Designing a nanobody against a bacterial ArsR family regulator

The target is a bacterial DNA-binding transcriptional regulator of the ArsR family. The site combines a helical surface with neighbouring strands and the loop that joins them.

Target sequence: MENKSASKALSALGQETRLRVFRLLVQAGRGGKLAGDIAQELALPGATLSFHLKELGTAGLINAEQRGRTICYRADFQAMNALLAYLTENCCAGDDGCAGDMRC

Starting nanobody: QVQLVESGGGLVQAGGSLRLSCAASGRTSSTESYGWFRQAQGKEREFVATIERSDGSTYYTNSVKGRFTISRDDATNTVYLQMNSLKPEDTAIYYCAAEEPSDDYGYEPEDYFKYWGQGTQVTVSS

A model of the two together, with the target as the first chain:
């Protein structure tokens, strides 16, 4: 995952409503949730939810599938795991064998 | 049924400001939100801003954040779009729209807006 892609994903998640939507979809698992169920659970107007889902989709964090008169949304677990891996890769590489105190 | 009438468009120099108005009338009690959309020549209509009727929450497309402000006067049932720091790229026909509850769900915010005004032209010269 490149720095630009990670920045885009973090910007999409850095809004309270979008974070709530994303967490709801993560908790729903691979089956996802219907747009109407998300709107109802979060008490959002359809246009407001659509705006936030579009932002998450453009950032590559969710996928959508049309199901008749509604849409099923799913978290992209590969994208989520890639973001987490990017944020934590090379954790503590600056530490050395005698590092145990706070030295700058 | 809801009727929407836009006004306040015109010609303005880059860096200038305009305030658009949208008078809403008819049966507005079930309206969930109001929105502004715009369509530049040769482009698809795009979302600009929305305001929720219930709590006044606002949302903006990224290209207008910090420059445009949507607001609503409940007493007059009028929705406004204050446009500051205008750029030539903001040149478009601006439409007011009203969202009603629906069982149908679409991919775009536009898909949720049932009632539309006829539009008002905004032209920003360099």
């Amino acid at each position: 995952m490149e720095n630009k892609s990670a920045s885009k994903a973090l910007s999409a998640l850095g809004q309270e409503t979008r974070l709530r939507v994303f967490r709801l979809l993560v908790q729903a698992g691979r089956g996802g949730k219907l747009a109407g169920d998300i709107a109802q659970e979060l008490a959002l107007p359809g246009a407001t939810l659509s705006f936030h889902l579009k932002e998450l989709g453009t950032a590559g964090l969710i996928n959508a599938e049309q199901r008749g008169r509604t849409i099923c949304y799913r978290a992209d677990f590969q994208a989520m795991n890639a973001l987490l891996a990017y944020l934590t890769e090379n954790c503590c590489a600056g530490d050395d064998g005698c590092a145990g105190d706070m030295r700058c | 049924q809801v009727q929407l009438v836009e006004s306040g468009g015109g010609l303005v120099q880059a860096g200038g400001s305009l305030r658009l108005s949208c008078a809403a009338s008819g049966r507005t009690s079930s309206t969930e939100s109001y929105g502004w959309f715009r369509q530049a020549q040769g482009k698809e209509r795009e979302f600009v801003a929305t305001i929720e009727r219930s709590d006044g929450s606002t949302y903006y497309t990224n290209s207008v954040k910090g420059r445009f402000t949507i607001s609503r006067d409940d007493a007059t049932n009028t929705v406004y779009l204050q446009m500051n720091s205008l750029k030539p790229e903001d040149t478009a026909i601006y439409y007011c729209a009203a969202e009603e509850p629906s069982d149908d769900y679409g991919y775009e915010p536009e898909d949720y807006f049932k009632y539309w005004g006829q539009g008002t032209q905004v032209t920003v010269s360099s």

Numbering runs sequentially along each chain, without an antibody numbering scheme. All structures and binding effects here are model predictions, not experimental findings. Each candidate is made from and compared with the working design, the best so far, and every edit is to the binder. Most of the starting contacts come from CDR3, the nanobody's third binding loop.

1. Three CDR3 edits come together: Y to S at position 105, Y to P at 107 and E to Y at 108. Y105 packs on target A35, G36 and T70, Y107 lies against target A64, Q66 and I71, and E108 forms a salt bridge with target K54. Predicted binding is far weaker, and no reliable pose emerges. Losing two rings and a charge pair at once probably removes too much, though no single edit can be blamed.

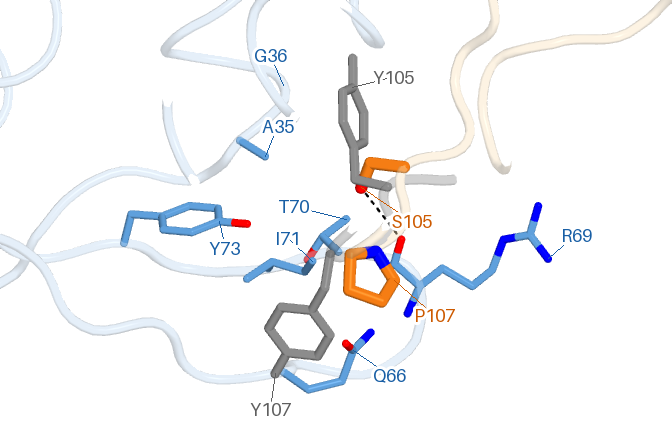
Y to S at 105 and Y to P at 107 near target A35, G36, Q66 and I71, with old side chains gray, new ones orange and target residues blue. Each close-up shows one of several predicted models, with close polar atoms joined by dashes; the text goes by what most predictions agree on, which may be fewer bonds.

2. The edit is E to R at position 108, where the glutamate pairs with target K54 and its backbone hydrogen-bonds to target S50. The modelled interface deteriorates sharply, leaving no trustworthy pose. The likely cause is charge reversal, which puts a positive side chain beside a positive lysine.

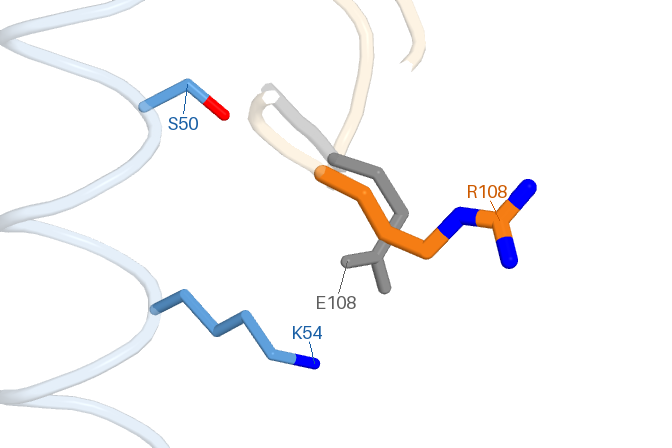
E to R at 108, with target S50 and K54.

3. This candidate combines Y to K at position 107 with Y to G at 112, both in CDR3. Y107 rests on the target's strands, while Y112 covers target G46, A47 and S50. It is predicted to bind much worse and cannot be placed with confidence. Lysine may fit poorly near the nonpolar target A64 and I71, and glycine has no side chain to cover the helix.

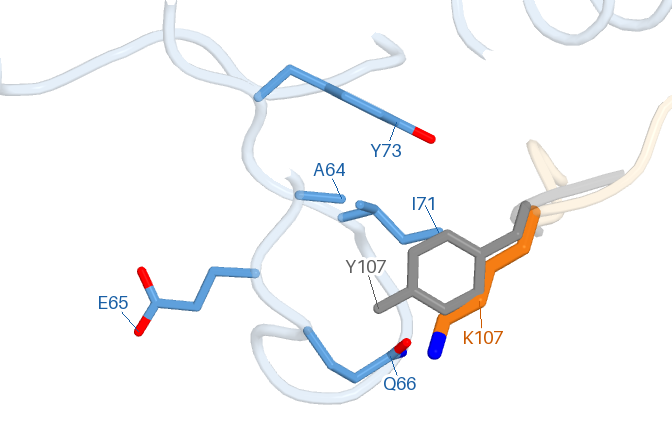
Y to K at 107, with target A64, Q66 and I71.

4. The edits are Y to H at position 107, Y to F at 112 and F to Y at 113. Y107 contacts target A64, Q66 and I71, and both other rings touch target A47. The modelled interaction gets much weaker. F112 and Y113 keep their predecessors' contacts, but H107 loses target A64 and Q66. Binder Y105 gains target A39 while giving up T70 and its backbone bond to R69. This suggests a loosened hold on the strands and their loop.

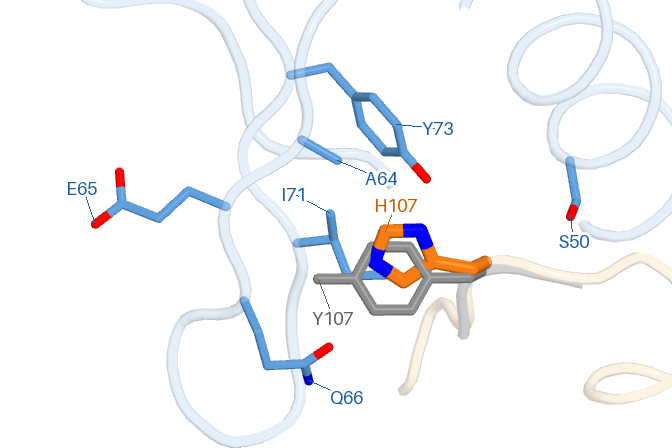
Y to H at 107, with target S50, A64, Q66 and I71.

5. Next come E to F at position 99, D to Y at 104 and P to H at 109, all in CDR3. E99 hydrogen-bonds to the backbone of target G46 and A47, D104 forms a salt bridge with target R69, and P109 packs on target S50 and F51. The combination is predicted to diminish binding greatly, with no dependable pose. One plausible factor is that carboxylates suit the exposed backbone NH groups at the start of a helix, and phenylalanine cannot take over that role.

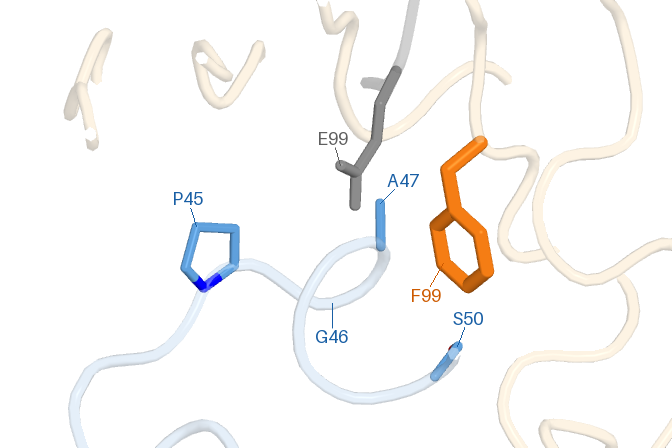
E to F at 99, with target P45, G46 and A47.

6. A single edit, F to N at position 113, replaces a ring that packs on target A47. Predicted binding is much weaker, and the pose becomes uncertain. So modest a contact hardly explains the loss; the ring may also brace CDR3 against the nanobody's body.

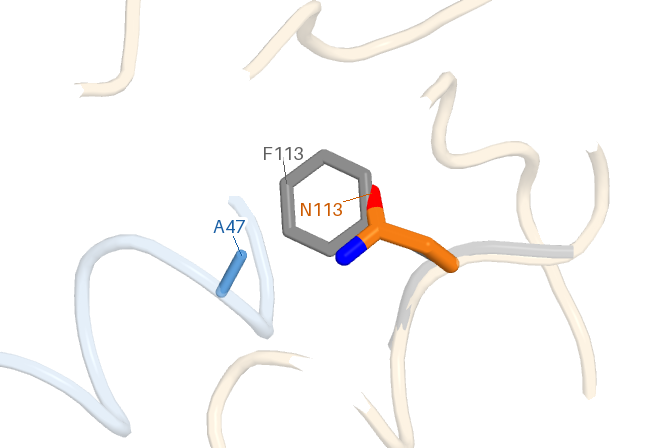
F to N at 113, laid onto the earlier design's pose beside target A47.

7. The edit is E to H at position 108, the salt-bridge partner of target K54. The candidate is predicted to bind worse. H108 only grazes target S50 and K54, and binder E52 stops packing on target T48. A mostly neutral histidine costs less than arginine did, which fits a preference for negative charge here.

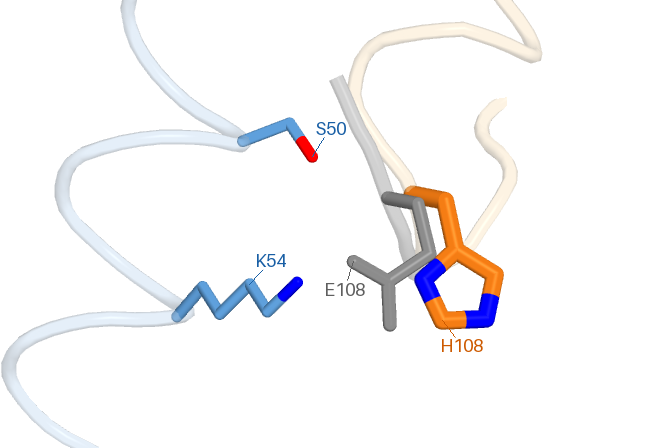
E to H at 108, with target S50 and K54.

8. This candidate has E to D at position 52, Y to W at 107 and F to L at 113. E52, in CDR2, touches target P45 and hydrogen-bonds to T48; Y107 sits on the target's strands and F113 on target A47. The modelled interface deteriorates severely, and no pose is convincing. Shorter reach at 52, extra bulk at 107 or the missing ring at 113 could each contribute.

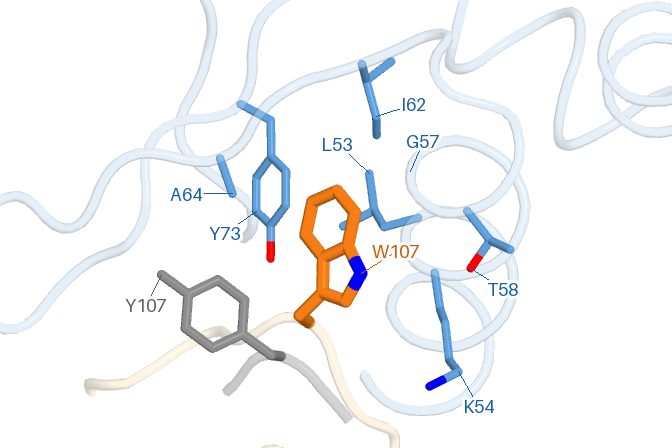
Y to W at 107, with target L53, K54, I62, A64 and Y73.

9. The edit is Y to K at position 105. The tyrosine packs on target A35, G36 and T70, and its backbone bonds to that of target R69. The modelled interaction gets far weaker, without a settled pose. Small target residues leave a shallow surface that a flat ring probably covers better than a flexible, charged chain.

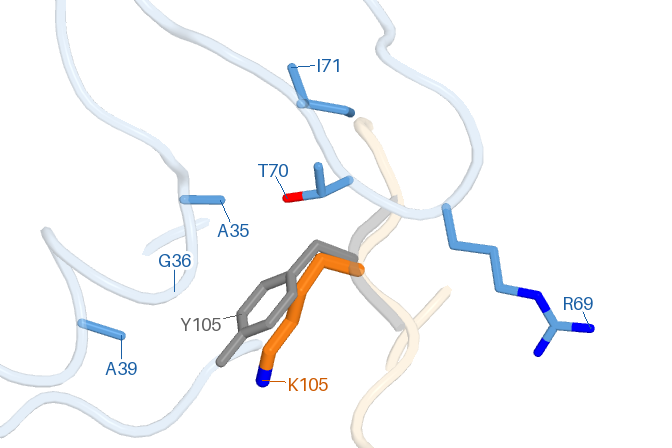
Y to K at 105, with target A35, G36, R69 and T70.

10. Here E to H at position 32, in CDR1, accompanies F to G at 113. E32 only brushes target P45 and G46, while F113 rests on target A47. Predicted binding is far weaker, and the model cannot place the binder reliably. Removing the ring at 113 could be enough, as in candidate 6, so the effect of H32 is unknown.

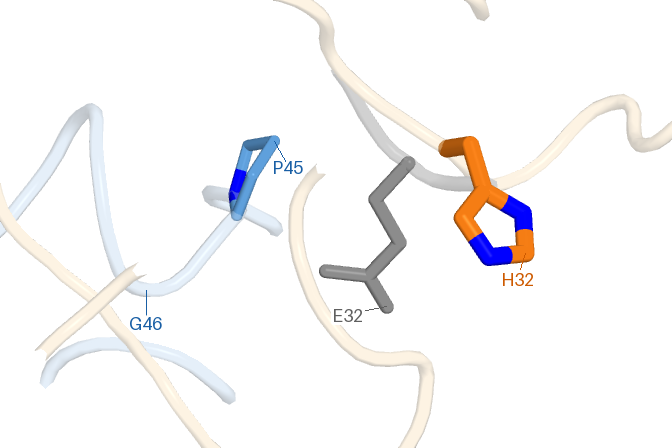
E to H at 32, laid onto the earlier design's pose beside target P45 and G46.

11. The edit is G to Y at position 106, a CDR3 residue in only faint contact with target S50, I71 and Y73. It is predicted to boost binding, and Y106 enters the working design. The tyrosine itself still makes little contact. Binder T50 and F113 now reach target F51, and P109 reaches target K54, while Y107 loses target I71 and its bond to Q66, and E108 packs less on K54. Replacing a flexible glycine may settle the loop differently, but the contacts give no clear explanation.

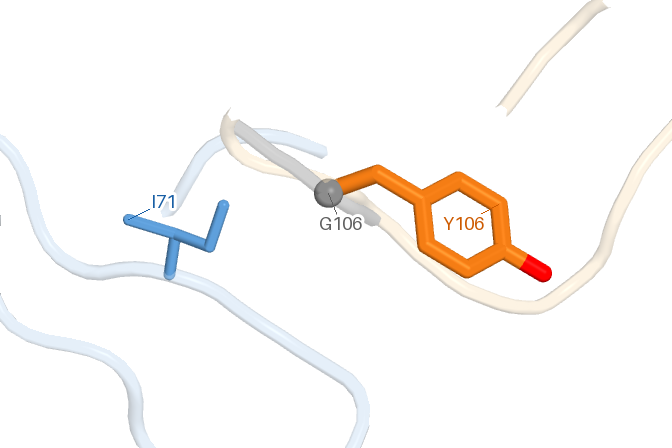
G to Y at 106, with target I71.

12. The edits are S to R at position 57, D to Y at 104 and Y to W at 105. S57, in CDR2, has no steady contact, D104 pairs with target R69, and Y105 covers target A35, G36 and T70. The modelled interface improves, and all three edits are carried forward. R57 hydrogen-bonds to the backbone of target A43. Y104 trades the salt bridge for a bond to the backbone of target G68 and still packs on R69. W105 keeps the old contacts, adds target A39 and I71, and bonds through its backbone to Q66. Binder P109 lets go of target K54. Broader aromatic coverage plausibly helps, although the credit cannot be divided.

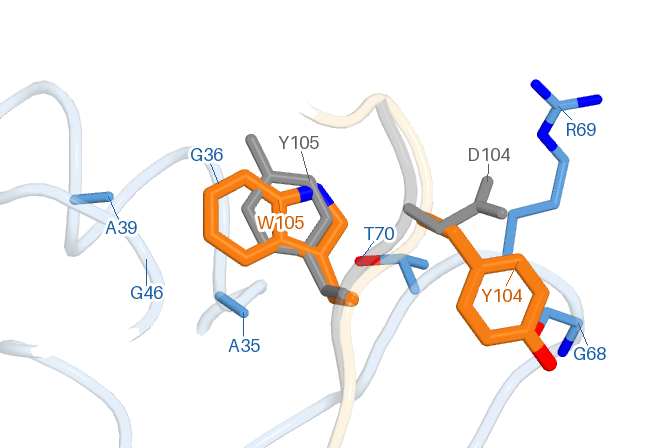
Y to W at 105 and D to Y at 104, with target A35, G36, A39, G68, R69 and T70.

13. This candidate makes Y to T edits at positions 106 and 107. Y106 lightly touches the target, and Y107 packs on target A64, with its backbone bonded to target S50. Predicted binding is weaker. T106 remains marginal, and T107 keeps the backbone bond but loses A64, while binder W105 gains target G46. Threonine may be too short to reach the strand from 107.

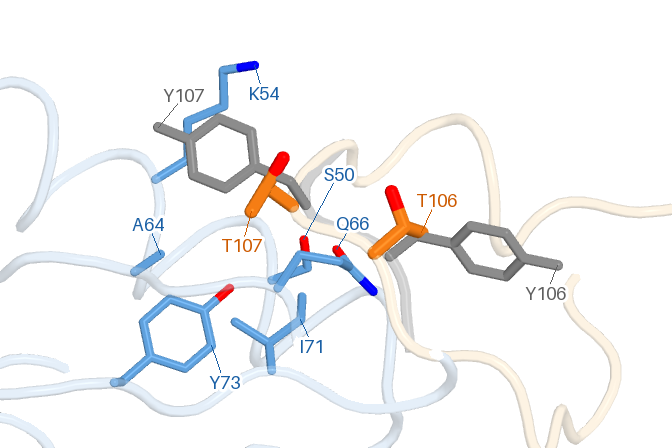
Y to T at 106 and 107, with target S50, A64, Q66 and I71.

14. The edits are E to M at position 52, Y to W at 104 and P to L at 109. E52 now packs only on target P45, Y104 engages target G68 and R69, and P109 lies on target S50 and F51. The modelled interaction gets weaker. M52 adds target T48, W104 packs on G68 without the hydrogen bond, and L109 exchanges S50 for target A47. Binder R57 also loses its bond to target A43. The lost bonds, or the loss of proline's rigidity, may outweigh the added packing.

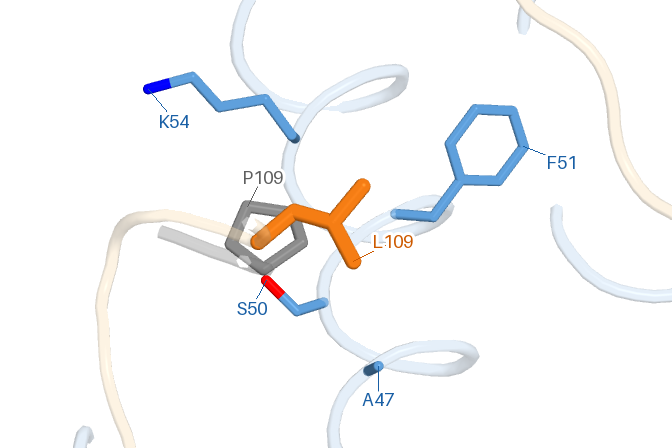
P to L at 109, with target A47, S50, F51 and K54.

15. Y to F at position 107 is paired with Y to L at 112. The former tyrosine touches target A64, and the latter spans target G46, A47 and S50. The candidate is predicted to bind far worse, with no credible pose. Leucine may cover the helix less well than a ring, but neither edit is tested alone.

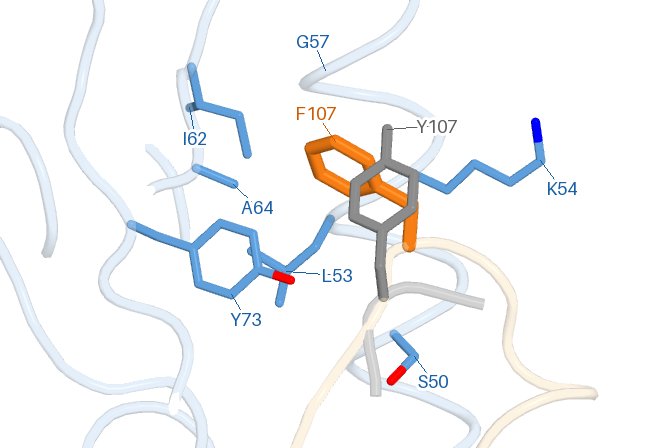
Y to F at 107, with target S50, K54, A64 and Y73.

16. The edits are Y to P at position 59, E to N at 99 and Y to M at 107. Y59, in CDR2, packs on target F51 and H52, E99 bonds to the backbone of target G46 and A47, and Y107 touches target A64. Together they are predicted to diminish binding sharply, leaving the pose unresolved. Proline could distort the binder's strand at 59, and asparagine lacks glutamate's reach and charge.

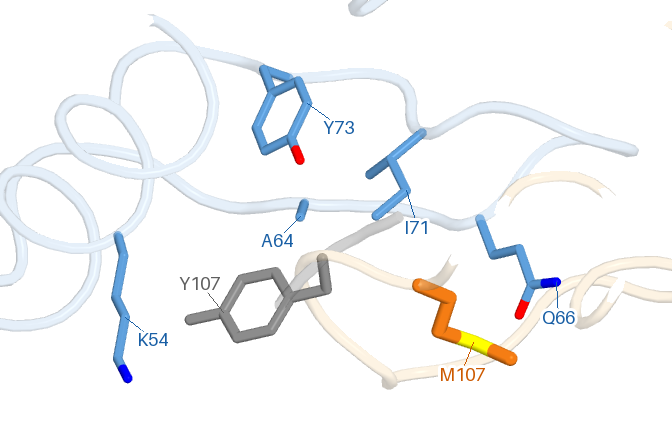
Y to M at 107, with target A64, Q66 and I71.

17. This candidate combines E to I at position 52 with Y to M at 107, replacing residues that pack on target P45 and A64 respectively. Predicted binding is stronger, and both edits join the working design. I52 keeps the P45 contact with a nonpolar side chain that should suit proline. M107 retains the backbone bond to target S50 and packs on A64, Q66 and I71, perhaps because its flexible, uncharged chain adapts to the strands. Neither edit is isolated, but the result suggests that candidate 16 suffered mainly from its edits at 59 or 99.

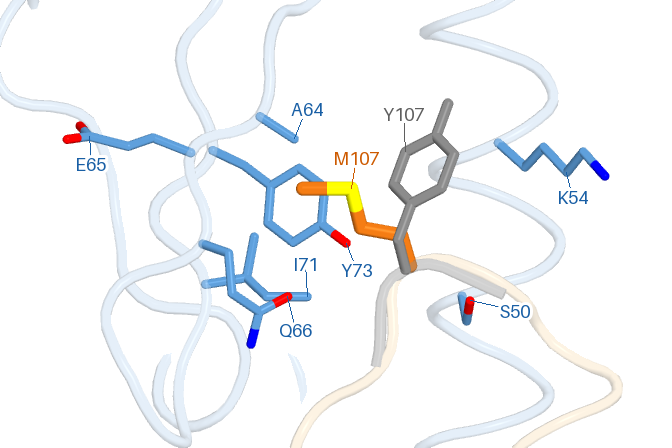
Y to M at 107, with target S50, A64, Q66 and I71.

18. The edit is I to L at position 52, where isoleucine packs on target P45. Predicted binding is essentially unchanged, so the working design keeps I52. L52 adds target T48, and binder Y59 picks up target L44. Either branched nonpolar side chain appears to serve, and more contacts need not mean stronger predicted binding.

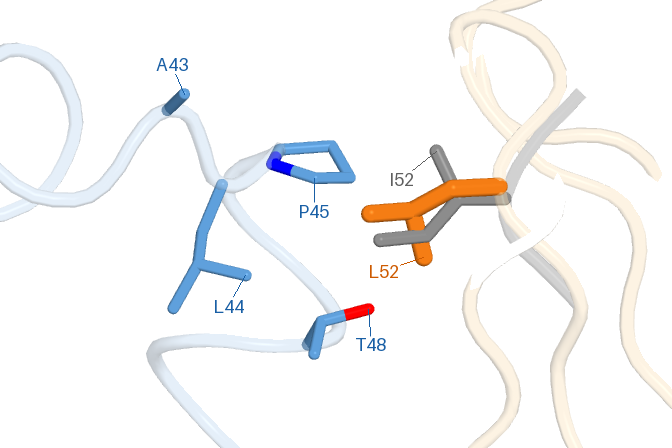
I to L at 52, with target L44, P45 and T48.

The best design overall is candidate 17, which differs from the start at I52, R57, Y104, W105, Y106 and M107. It is predicted to bind far better than the starting nanobody, and its modelled interface is confident.

Final sequence: QVQLVESGGGLVQAGGSLRLSCAASGRTSSTESYGWFRQAQGKEREFVATIIRSDGRTYYTNSVKGRFTISRDDATNTVYLQMNSLKPEDTAIYYCAAEEPSDYWYMEPEDYFKYWGQGTQVTVSS

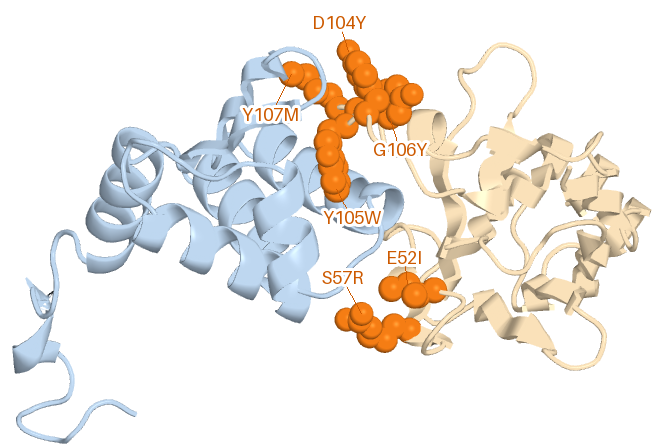
The whole final complex, with the target pale blue, the binder pale orange and side chains that differ from the start as orange spheres.

The predictions favor a binder whose CDR3 spans the target's helical surface and strands. They favor a broad aromatic at 105 over target A35, G36 and A39, with Y104 against target R69, tyrosine over glycine at 106, and methionine at 107 on target A64, Q66 and I71. Acidic side chains suit 108, opposite target K54, and probably 99, at the backbone of target G46 and A47. P109 and rings at 112 and 113 cover the helix around target A47, S50 and F51. Outside CDR3, the favored design has isoleucine or leucine at 52 on target P45, R57 reaching the backbone of target A43, Y59 against target T48 and H52, and framework F47 on target F51. Binder K65 lies near the like-charged target R18, an untested possible liability.

The clearest things to avoid, according to the predictions, are arginine or histidine at 108, lysine at 105, and a small polar residue in place of F113. Preferences at 52, 57, 59, 99, 104, 107, 109 and 112 rest mostly on combined edits and are less certain.